The target is a DUF1064 domain-containing protein from Alphaproteobacteria, possibly a single domain of it: MTQQRMSAAEYRAGKSKIEKPRKFRNEPIVVDGRRYASKREAAYCEELIQLEKAGRIGGLELQKRFPLLGPTGEVICVYVADAAFFDHEQGRLRVIDVKGAPETEAFKLKRKMMRVLKGIEVEVVR

The starting binder is a nanobody of 124 residues: QVKLEESGGGLVQAGGSLRLSCAASERTSSYYSMAWFRQAPGAEREFVAVISSIIEYTYYADSVKGRFTISRDNAKVTVYLQMNNLKREDTAVYFCAVGRYSSPSREPEEYNYWGQGTQVTVSS

Computed backbone of the complex, before any changes:
């Protein structure tokens, strides 16, 4: 198992085996058996885990897949959020994408599709 | 246009139970948020509970937590509210609401379709 495997975060960011070198360095990290594409993502998501334990949020899912469907139910593409949860203080669903680099065109399109097709505003955290 | 049919309301003694049902007139896999709200005479419509298929989560108003359970039938667009240990303060018209392409929320503005309401009256 070699460089052909990618994390969900690398796939979500539009990364592939043929992607050009990044301008920014992202250093993968593992925390308590959870793999993250960067220290920034890890810090944010590990805090969310603590907030759920404290009862401030609920239903936390990391690397949450959102199939984006066409009118006949075919899968057009899949958006993978870094986290999704219900915020008890705000009383609403929040969907989070942690970005350390500029947004790709693919991400911009998927974010728009999330808004149009699912009524979900993806929050980008930097 | 989606029509919602509520049932299961009625008169019950304090400490009793009721189960409310709400069925939608058309099926769609796009109903992500299903909720119950209630309104006592002269009061604002208040949130009771919400169920989400997005993150498989339920959330309750503090006043009903531990006594009420929201659920749904995945094969139908039907939402239920099991109400146990009813109190006089629970007396209200109960409305179901569904959100097409809507995130789960406590805010009534987030829901696209509303039922006509079913009366729940809790006597002493």
């Amino acid at each position: 198992m070699t460089q052909q495997r990618m994390s969900a975060a690398e796939y979500r960011a539009g990364k592939s085996k043929i992607e050009k070198p990044r301008k920014f360095r992202n250093e993968p990290i593992v925390v308590d058996g959870r793999r993250y594409a960067s220290k920034r993502e890890a810090a944010y998501c590990e805090e969310l885990i603590q907030l759920e334990k404290a009862g401030r949020i609920g239903g936390l899912e990391l690397q949450k897949r959102f199939p984006l469907l066409g009118p006949t139910g075919e899968v057009i593409c899949v958006y993978v959020a870094d986290a999704a949860f219900f915020d008890h203080e705000q009383g609403r669903l929040r969907v989070i994408d942690v970005k350390g680099a500029p947004e790709t065109e693919a991400f911009k399109l998927k974010r728009k599709m999330m808004r149009v097709l699912k009524g979900i505003e993806v929050e980008v955290v930097r | 246009q989606v029509k919602l049919e509520e049932s299961g309301g009625g008169l019950v003694q304090a400490g009793g139970s009721l189960r409310l049902s709400c069925a939608a007139s058309e099926r769609t896999s796009s109903y992500y948020s299903m909720a119950w709200f209630r309104q006592a005479p002269g009061a604002e419509r208040e949130f009771v509970a919400v169920i989400s298929s997005i993150i498989e989560y339920t959330y309750y108003a503090d006043s009903v937590k531990g006594r009420f359970t929201i659920s749904r039938d995945n094969a139908k667009v039907t939402v239920y509210l099991q109400m146990n240990n009813l109190k006089r303060e629970d007396t209200a018209v109960y409305f179901c609401a569904v959100g097409r392409y809507s995130s789960p929320s406590r805010e009534p503005e987030e829901y696209n379709y509303w039922g006509q309401g079913t009366q729940v009256t809790v006597s002493s």

The site combines target strand residues, including Lys64, Phe66, Ala84 to Phe86 and Leu93, with loops bearing Gly58, Gly59 and His88 and a patch around Lys118. The nanobody's CDR2 loop meets it through Ile54, Ile55, Tyr57 and Tyr59, and CDR3 through Tyr101, Pro104 and Arg106. Numbering is sequential along each chain and follows no antibody scheme.

All structures and effects described here are computed from models of the interface, and none is measured. Each mutant alters the nanobody and is compared with the incumbent, the best design up to that point.

## Mutant 1

Ser53Gly is expected to reduce affinity sharply. This CDR2 serine has no stable contact with the target, and the mutant yields no reliable binding geometry. Contacts do not explain the result, although glycine may loosen the backbone just ahead of the binder's Ile54 and Ile55.

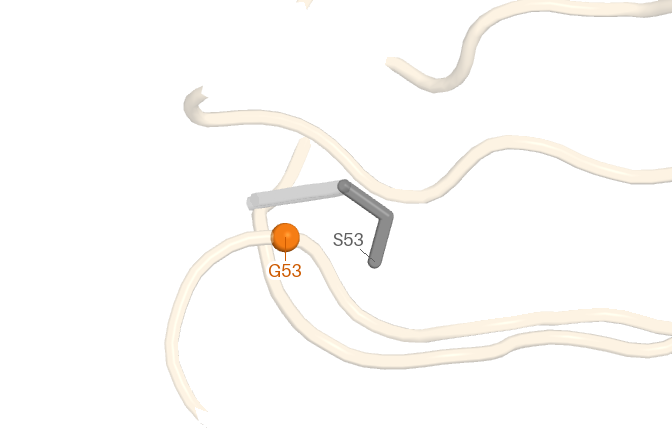
Ser53Gly, with no target residue near enough to draw; close-ups show the old side chain in gray, the new in orange and target residues in blue. Here and below, any dashes link polar atoms that lie close in one sampled model; the text follows the consensus of the predictions, so the two can differ.

## Mutant 2

Ile55Arg brings a large predicted loss. The CDR2 isoleucine nestles against target Ala84, Phe85, Phe86 and Leu93, whereas the arginine mutant cannot be placed with confidence. A long, charged side chain is probably ill suited to these nonpolar surroundings.

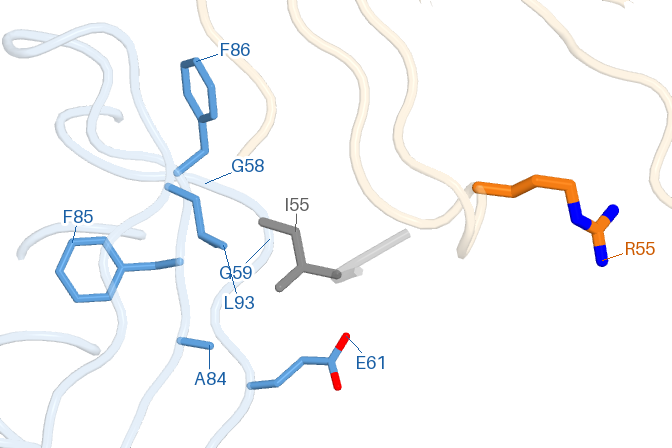
Ile55Arg laid onto the incumbent's pose, with target Glu61, Ala84, Phe85, Phe86 and Leu93.

## Mutant 3

With Ile55Tyr+Tyr57Arg, predicted affinity decreases steeply. The binder's Tyr57 normally lies against target Gly58, Gly59 and Phe86 and hydrogen-bonds to His88. No dependable model of the mutant complex emerges. Crowding at position 55, loss of the flat ring at 57, or both could be responsible.

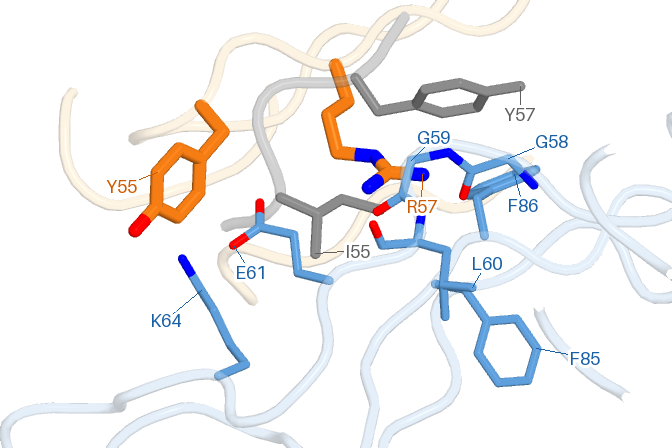
Ile55Tyr+Tyr57Arg superimposed on the incumbent's pose, with target Gly58, Gly59, Glu61, Phe85 and Phe86.

## Mutant 4

Ser52Asp+Pro104Ala is computed to be favorable, and becomes the incumbent. In CDR2, Asp52 grazes target Leu93, where serine had no lasting contact. In CDR3, Ala104 gives up proline's packing against Leu93 but keeps the backbone hydrogen bond to it and the contact with target Phe86. Elsewhere, the binder's Ile55 gains target Glu61, while its Tyr101 leaves target Lys118. The loops may seat better, but neither mutation can be credited alone.

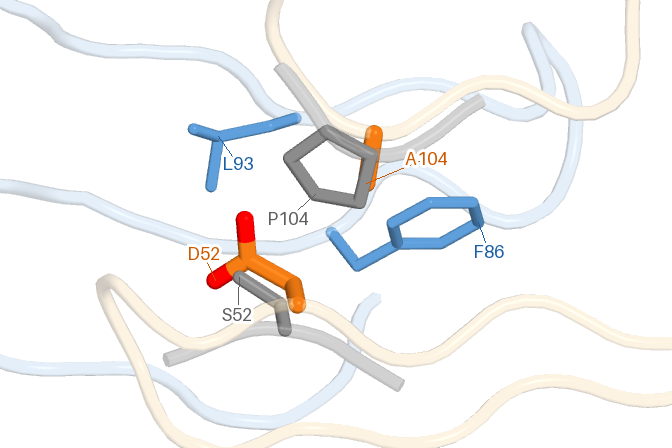
Ser52Asp+Pro104Ala beside target Phe86 and Leu93.

## Mutant 5

Ile55Met+Ser105Thr is expected to hurt considerably. Ile55 fits among target Gly59, Glu61, Ala84 to Phe86 and Leu93, while Ser105 in CDR3 only brushes target Phe86, Gly91 and Arg92. The mutant's placement is uncertain. Methionine preserves nonpolar character, so isoleucine's branched shape may matter, though the threonine could also be at fault.

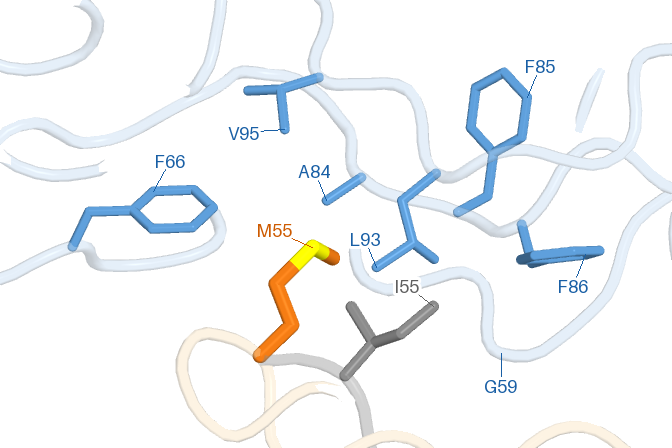
Ile55Met with target Phe66, Ala84, Phe85, Phe86 and Leu93.

## Mutant 6

Ser103Arg leaves predicted affinity essentially unchanged, and the incumbent stays. The CDR3 serine touches target Leu93, while arginine finds no regular partner, and the binder's Tyr101 picks up target Gly119. The position appears able to accept a larger side chain without profiting from it.

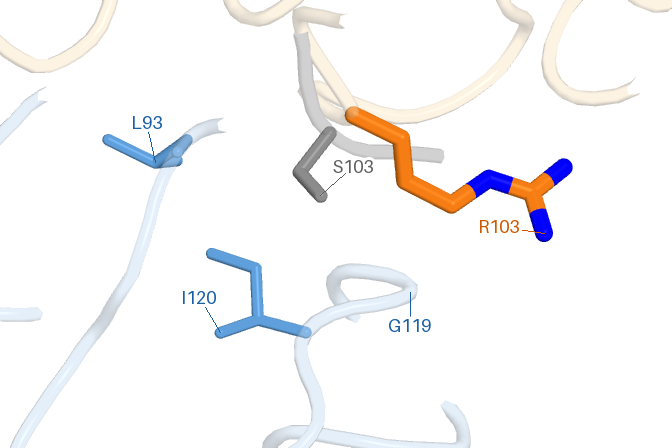
Ser103Arg near target Leu93, Gly119 and Ile120.

## Mutant 7

For Tyr32Gln+Tyr57Ile, the predicted loss is large. Tyr32 in CDR1 rests against target Lys118, and Tyr57 covers target Gly58, Gly59, Phe86 and His88. Without the two rings, the model gives no trustworthy arrangement. Isoleucine cannot reproduce the side-chain hydrogen bond to His88, a plausible cost that cannot be separated from the change at 32.

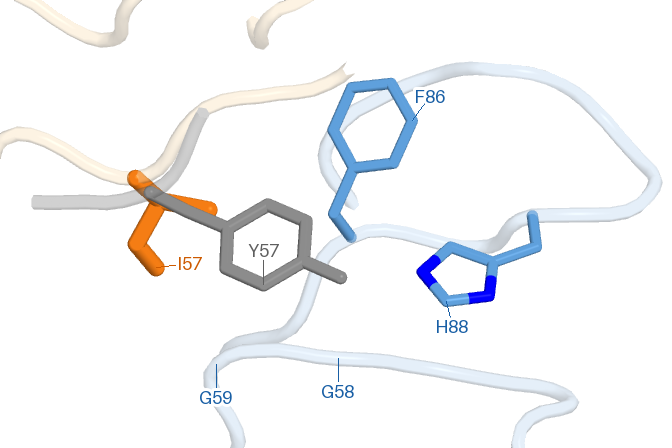
Tyr57Ile overlaid on the incumbent's pose, with target Gly58, Gly59, Phe86 and His88.

## Mutant 8

Asp52Tyr is computed to be strongly unfavorable. Aspartate only skims target Leu93, whereas tyrosine reaches target Phe86. The binder's Tyr101 gains target Gly119, and its Ser105 forms a backbone hydrogen bond with target Gly91. However, binder Val50 loses Phe86, and Ile55 loses target Gly59 and Glu61. The bulky ring seems to make its contact at the expense of its CDR2 neighbors.

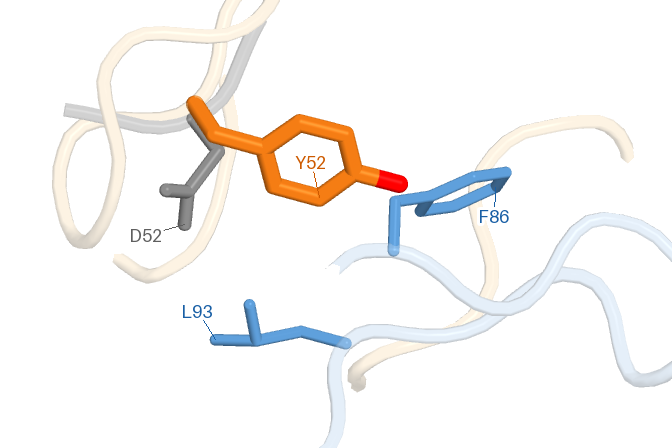
Asp52Tyr with target Phe86 and Leu93.

## Mutant 9

Ser53Gly, now made alongside Asp52 and Ala104, is expected to hurt. Neither serine nor glycine engages the target consistently. Yet the binder's Ile55 loses target Ala84 and Phe86, even as Tyr101 regains target Lys118. Together with the first mutant, this suggests that Ser53 helps hold CDR2 in shape.

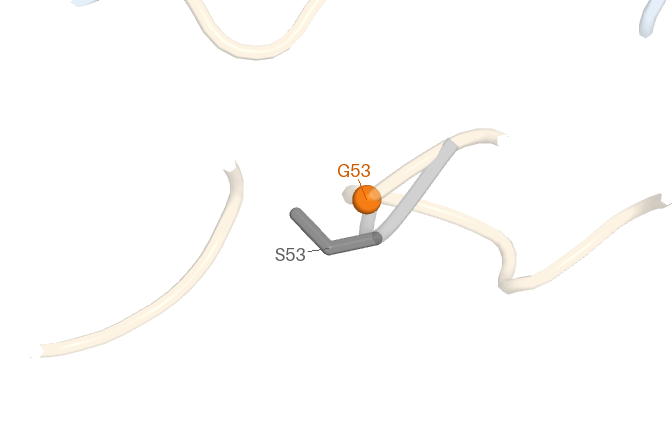
Ser53Gly, with no target residue within drawing range.

## Mutant 10

Thr58Pro gives a predicted gain and is carried forward in the new incumbent. Neither residue maintains a target contact. The binder's Tyr101 gains target Gly119, while Ile55 loses target Phe86 and Ser103 loses target Leu93, so the contacts offer no clear explanation. Proline restricts backbone rotation and may steady the CDR2 segment between Tyr57 and Tyr59.

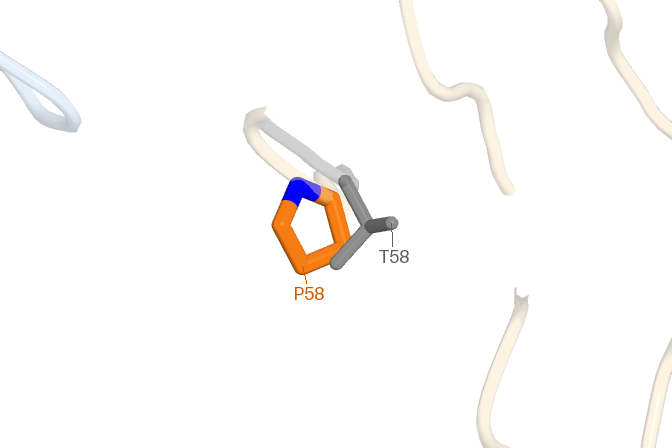
Thr58Pro, with no target residue close enough to appear.

## Mutant 11

Predicted affinity decreases greatly with Ile55Thr. Isoleucine here contacts target Gly59, Glu61, Ala84, Phe85 and Leu93, and the threonine mutant has no convincing docked structure. Threonine is also branched, but smaller and polar, so branching alone appears insufficient. The site seems to need nonpolar volume as well.

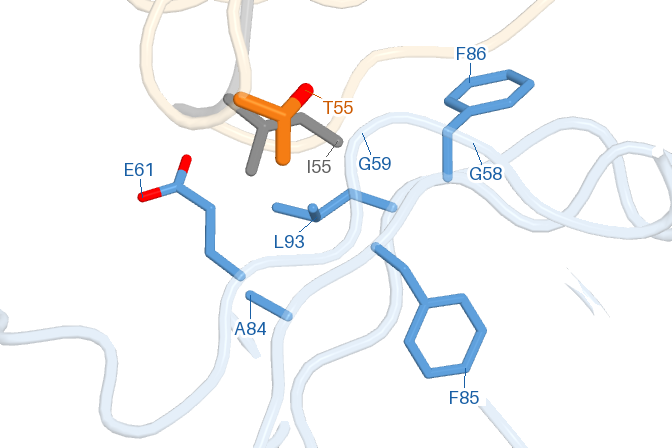
Ile55Thr among target Gly59, Glu61, Ala84, Phe85 and Leu93.

## Mutant 12

Tyr57Phe+Arg106Tyr is expected to reduce affinity substantially. Phenylalanine keeps the ring but lacks the hydroxyl available for bonding to target His88. Arg106 in CDR3 hydrogen-bonds to the backbone of target His88 and Glu89, and pairs its own backbone with target Gly91. The mutant's binding mode is unresolved. Both mutations remove polar groups facing the same target loop, and either could account for the loss.

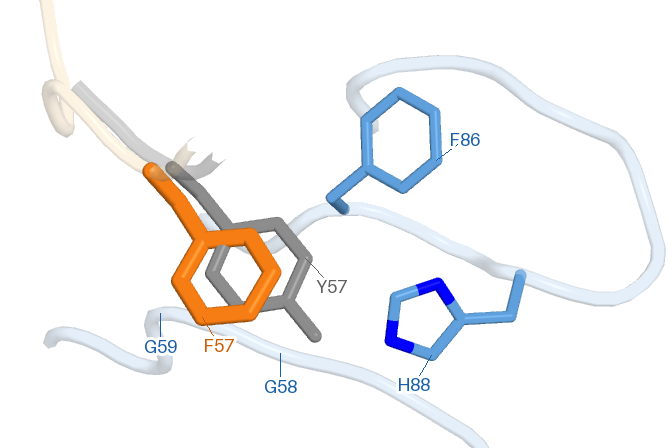
Tyr57Phe with target Gly58, Gly59, Phe86 and His88.

## Mutant 13

Ile54Ala+Tyr59Met carries a heavy predicted loss. Ile54 touches target Phe66 and Leu93 and makes a backbone hydrogen bond with Lys64. Tyr59 lies against target Phe86 and His88 and bonds to the latter's backbone. No credible complex is obtained. Alanine offers less nonpolar surface and methionine lacks both ring and hydroxyl, so CDR2 may be weakened at two points.

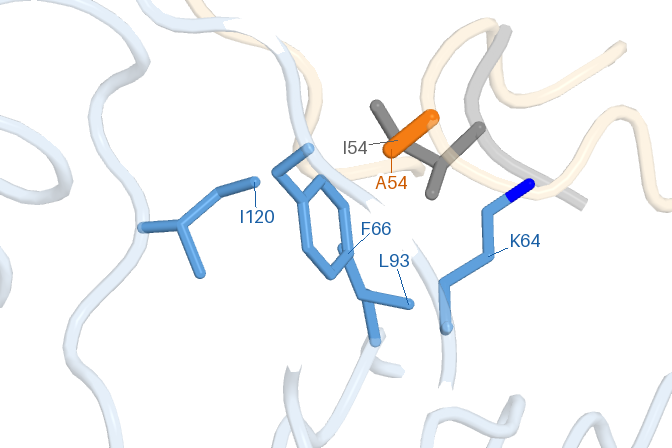
Ile54Ala with target Lys64, Phe66, Leu93 and Ile120.

## Mutant 14

Ser105Arg is computed to be unfavorable. Serine sits lightly against target Phe86, Gly91 and Arg92, while arginine presses against Arg92, bringing two positive charges together. The binder also loses Val50's contact with Phe86 and the hydrogen bonds from Tyr59 and Ala104 to the backbones of target His88 and Leu93, respectively. Repulsion and added bulk probably disturb the surrounding fit.

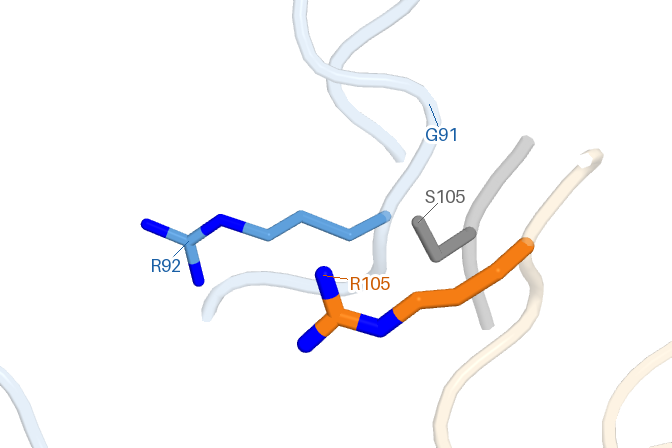
Ser105Arg beside target Gly91 and Arg92.

## Mutant 15

Asp52Met+Ser102Leu is expected to hurt badly. Asp52 has only a glancing contact with target Leu93, but Ser102 in CDR3 hydrogen-bonds to the backbone of target Gly119 through both main chain and side chain, and touches Ile120. The mutant cannot be positioned reliably. Leucine has no hydroxyl, and methionine may crowd position 52 as tyrosine seemed to; their shares are unknown.

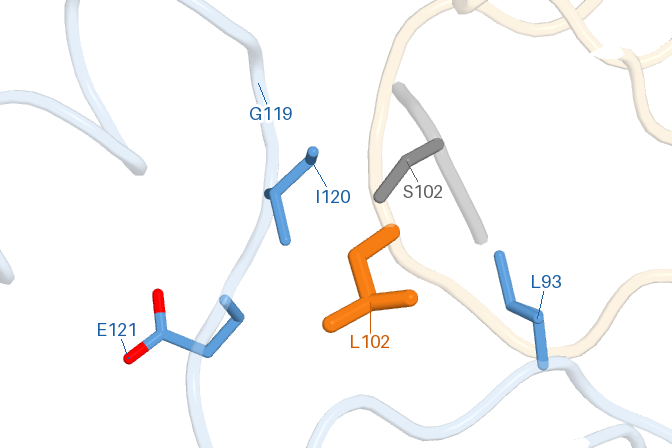
Ser102Leu laid onto the incumbent's pose, with target Leu93, Gly119, Ile120 and Glu121.

## Mutant 16

Tyr32His+Tyr101Pro is expected to enhance affinity, and takes over as the incumbent. Position 32 has no persistent target contact before or after, and Pro101 touches target Gly119 as tyrosine did. The new interactions come from the binder's Arg100, which meets Gly119 and forms a salt bridge with target Glu121. Proline may orient its neighbor favorably, though a contribution from His32 cannot be excluded.

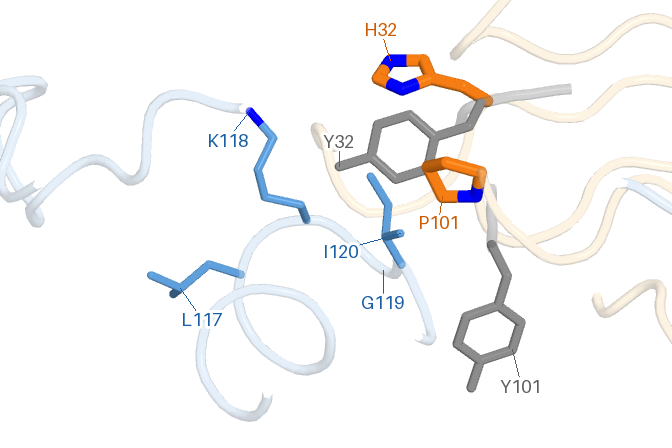
Tyr32His+Tyr101Pro, with target Leu117, Lys118, Gly119 and Ile120.

## Mutant 17

With Ser29Thr+Tyr59Gly, predicted affinity decreases markedly. Position 29 in CDR1 engages the target in neither form. Glycine forfeits the tyrosine's contacts with target Phe86, His88 and Gly91, including the bond to the His88 backbone. The nanobody shifts, its Val50 leaves Phe86, and its Arg100 loses packing against target Gly119 and Glu121. The missing ring is the likelier cause, although it is not tested alone.

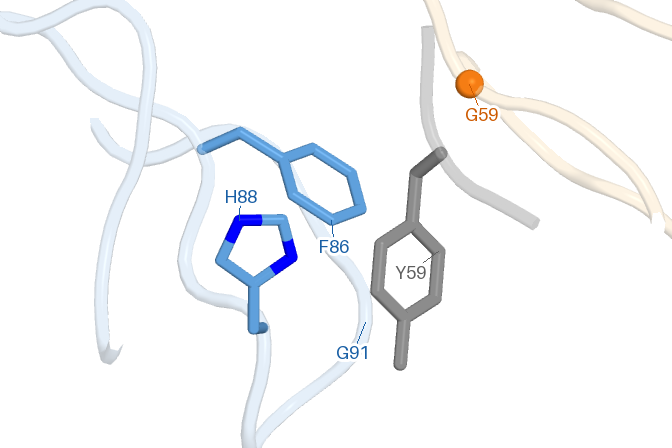
Tyr59Gly with target Phe86, His88 and Gly91.

## Mutant 18

Ser30Asp+Ser102Leu is computed to be highly unfavorable. Neither residue at CDR1 position 30 holds a target contact. Leu102 touches target Ile120 and Glu121 but loses serine's hydrogen bonds to the backbone of Gly119 and Glu121, and the binder's Arg100 no longer packs against those two residues. Both mutants containing Leu102 fare poorly, suggesting that nonpolar contact cannot replace these bonds, though each carries a second mutation.

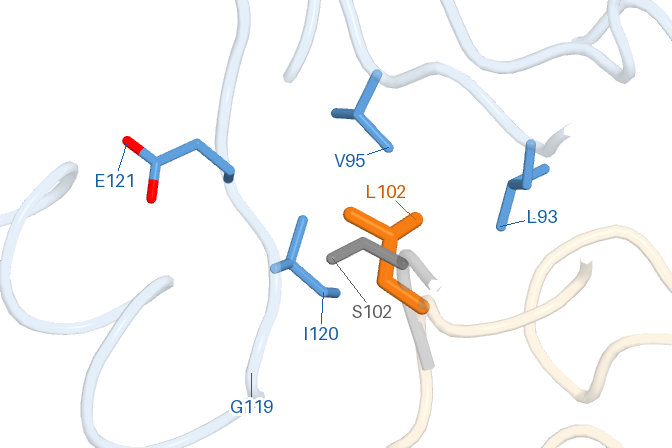
Ser102Leu with target Leu93, Val95, Gly119, Ile120 and Glu121.

## The resulting design

The best design is mutant 16, which carries Tyr32His+Ser52Asp+Thr58Pro+Tyr101Pro+Pro104Ala. Its interface is modelled with confidence, and its predicted affinity is far above that of the starting nanobody.

Its sequence is: QVKLEESGGGLVQAGGSLRLSCAASERTSSYHSMAWFRQAPGAEREFVAVIDSIIEYPYYADSVKGRFTISRDNAKVTVYLQMNNLKREDTAVYFCAVGRPSSASREPEEYNYWGQGTQVTVSS

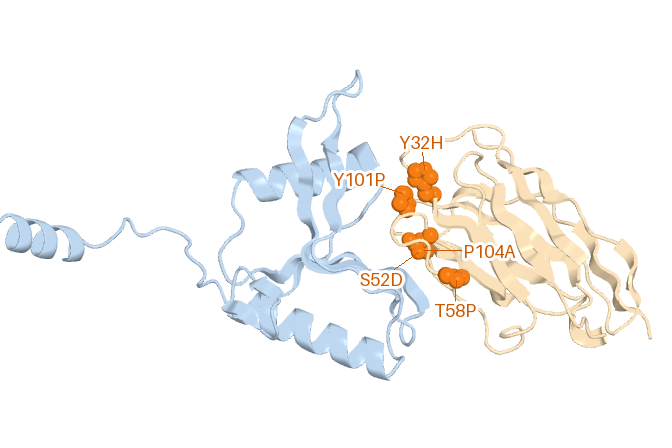
The whole final complex, with the target in pale blue, the binder in pale orange and side chains that differ from the start as orange spheres.

The predictions favor a nonpolar CDR2 center with hydrogen bonds around it. Binder position 55 is best served by isoleucine against target Ala84, Phe85 and Leu93, with Ile54 covering Phe66, Leu93 and Ile120. Tyrosines at binder positions 57 and 59 supply rings for target Phe86 and hydrogen bonds for His88. Evidence for 54, 57 and 59 comes only from paired mutations.

In CDR3, the models favor polar partners for the target's loops: Arg100 for Glu121, Ser102 for the backbone of Gly119 and Glu121, and Arg106 for the backbone of His88, Glu89 and Gly91. The binder's Ala104 keeps a backbone bond to target Leu93. Loop shape also seems to count, with serine favored at 53, proline at 58, and proline at 101 in combination with His32.

The changes to avoid, on these predictions, are charge or polarity at binder position 55, bulk at 52, glycine at 53, a positive charge at 105 beside target Arg92, and probably any substitution that strips the hydrogen-bonding groups from 57, 59, 102 or 106.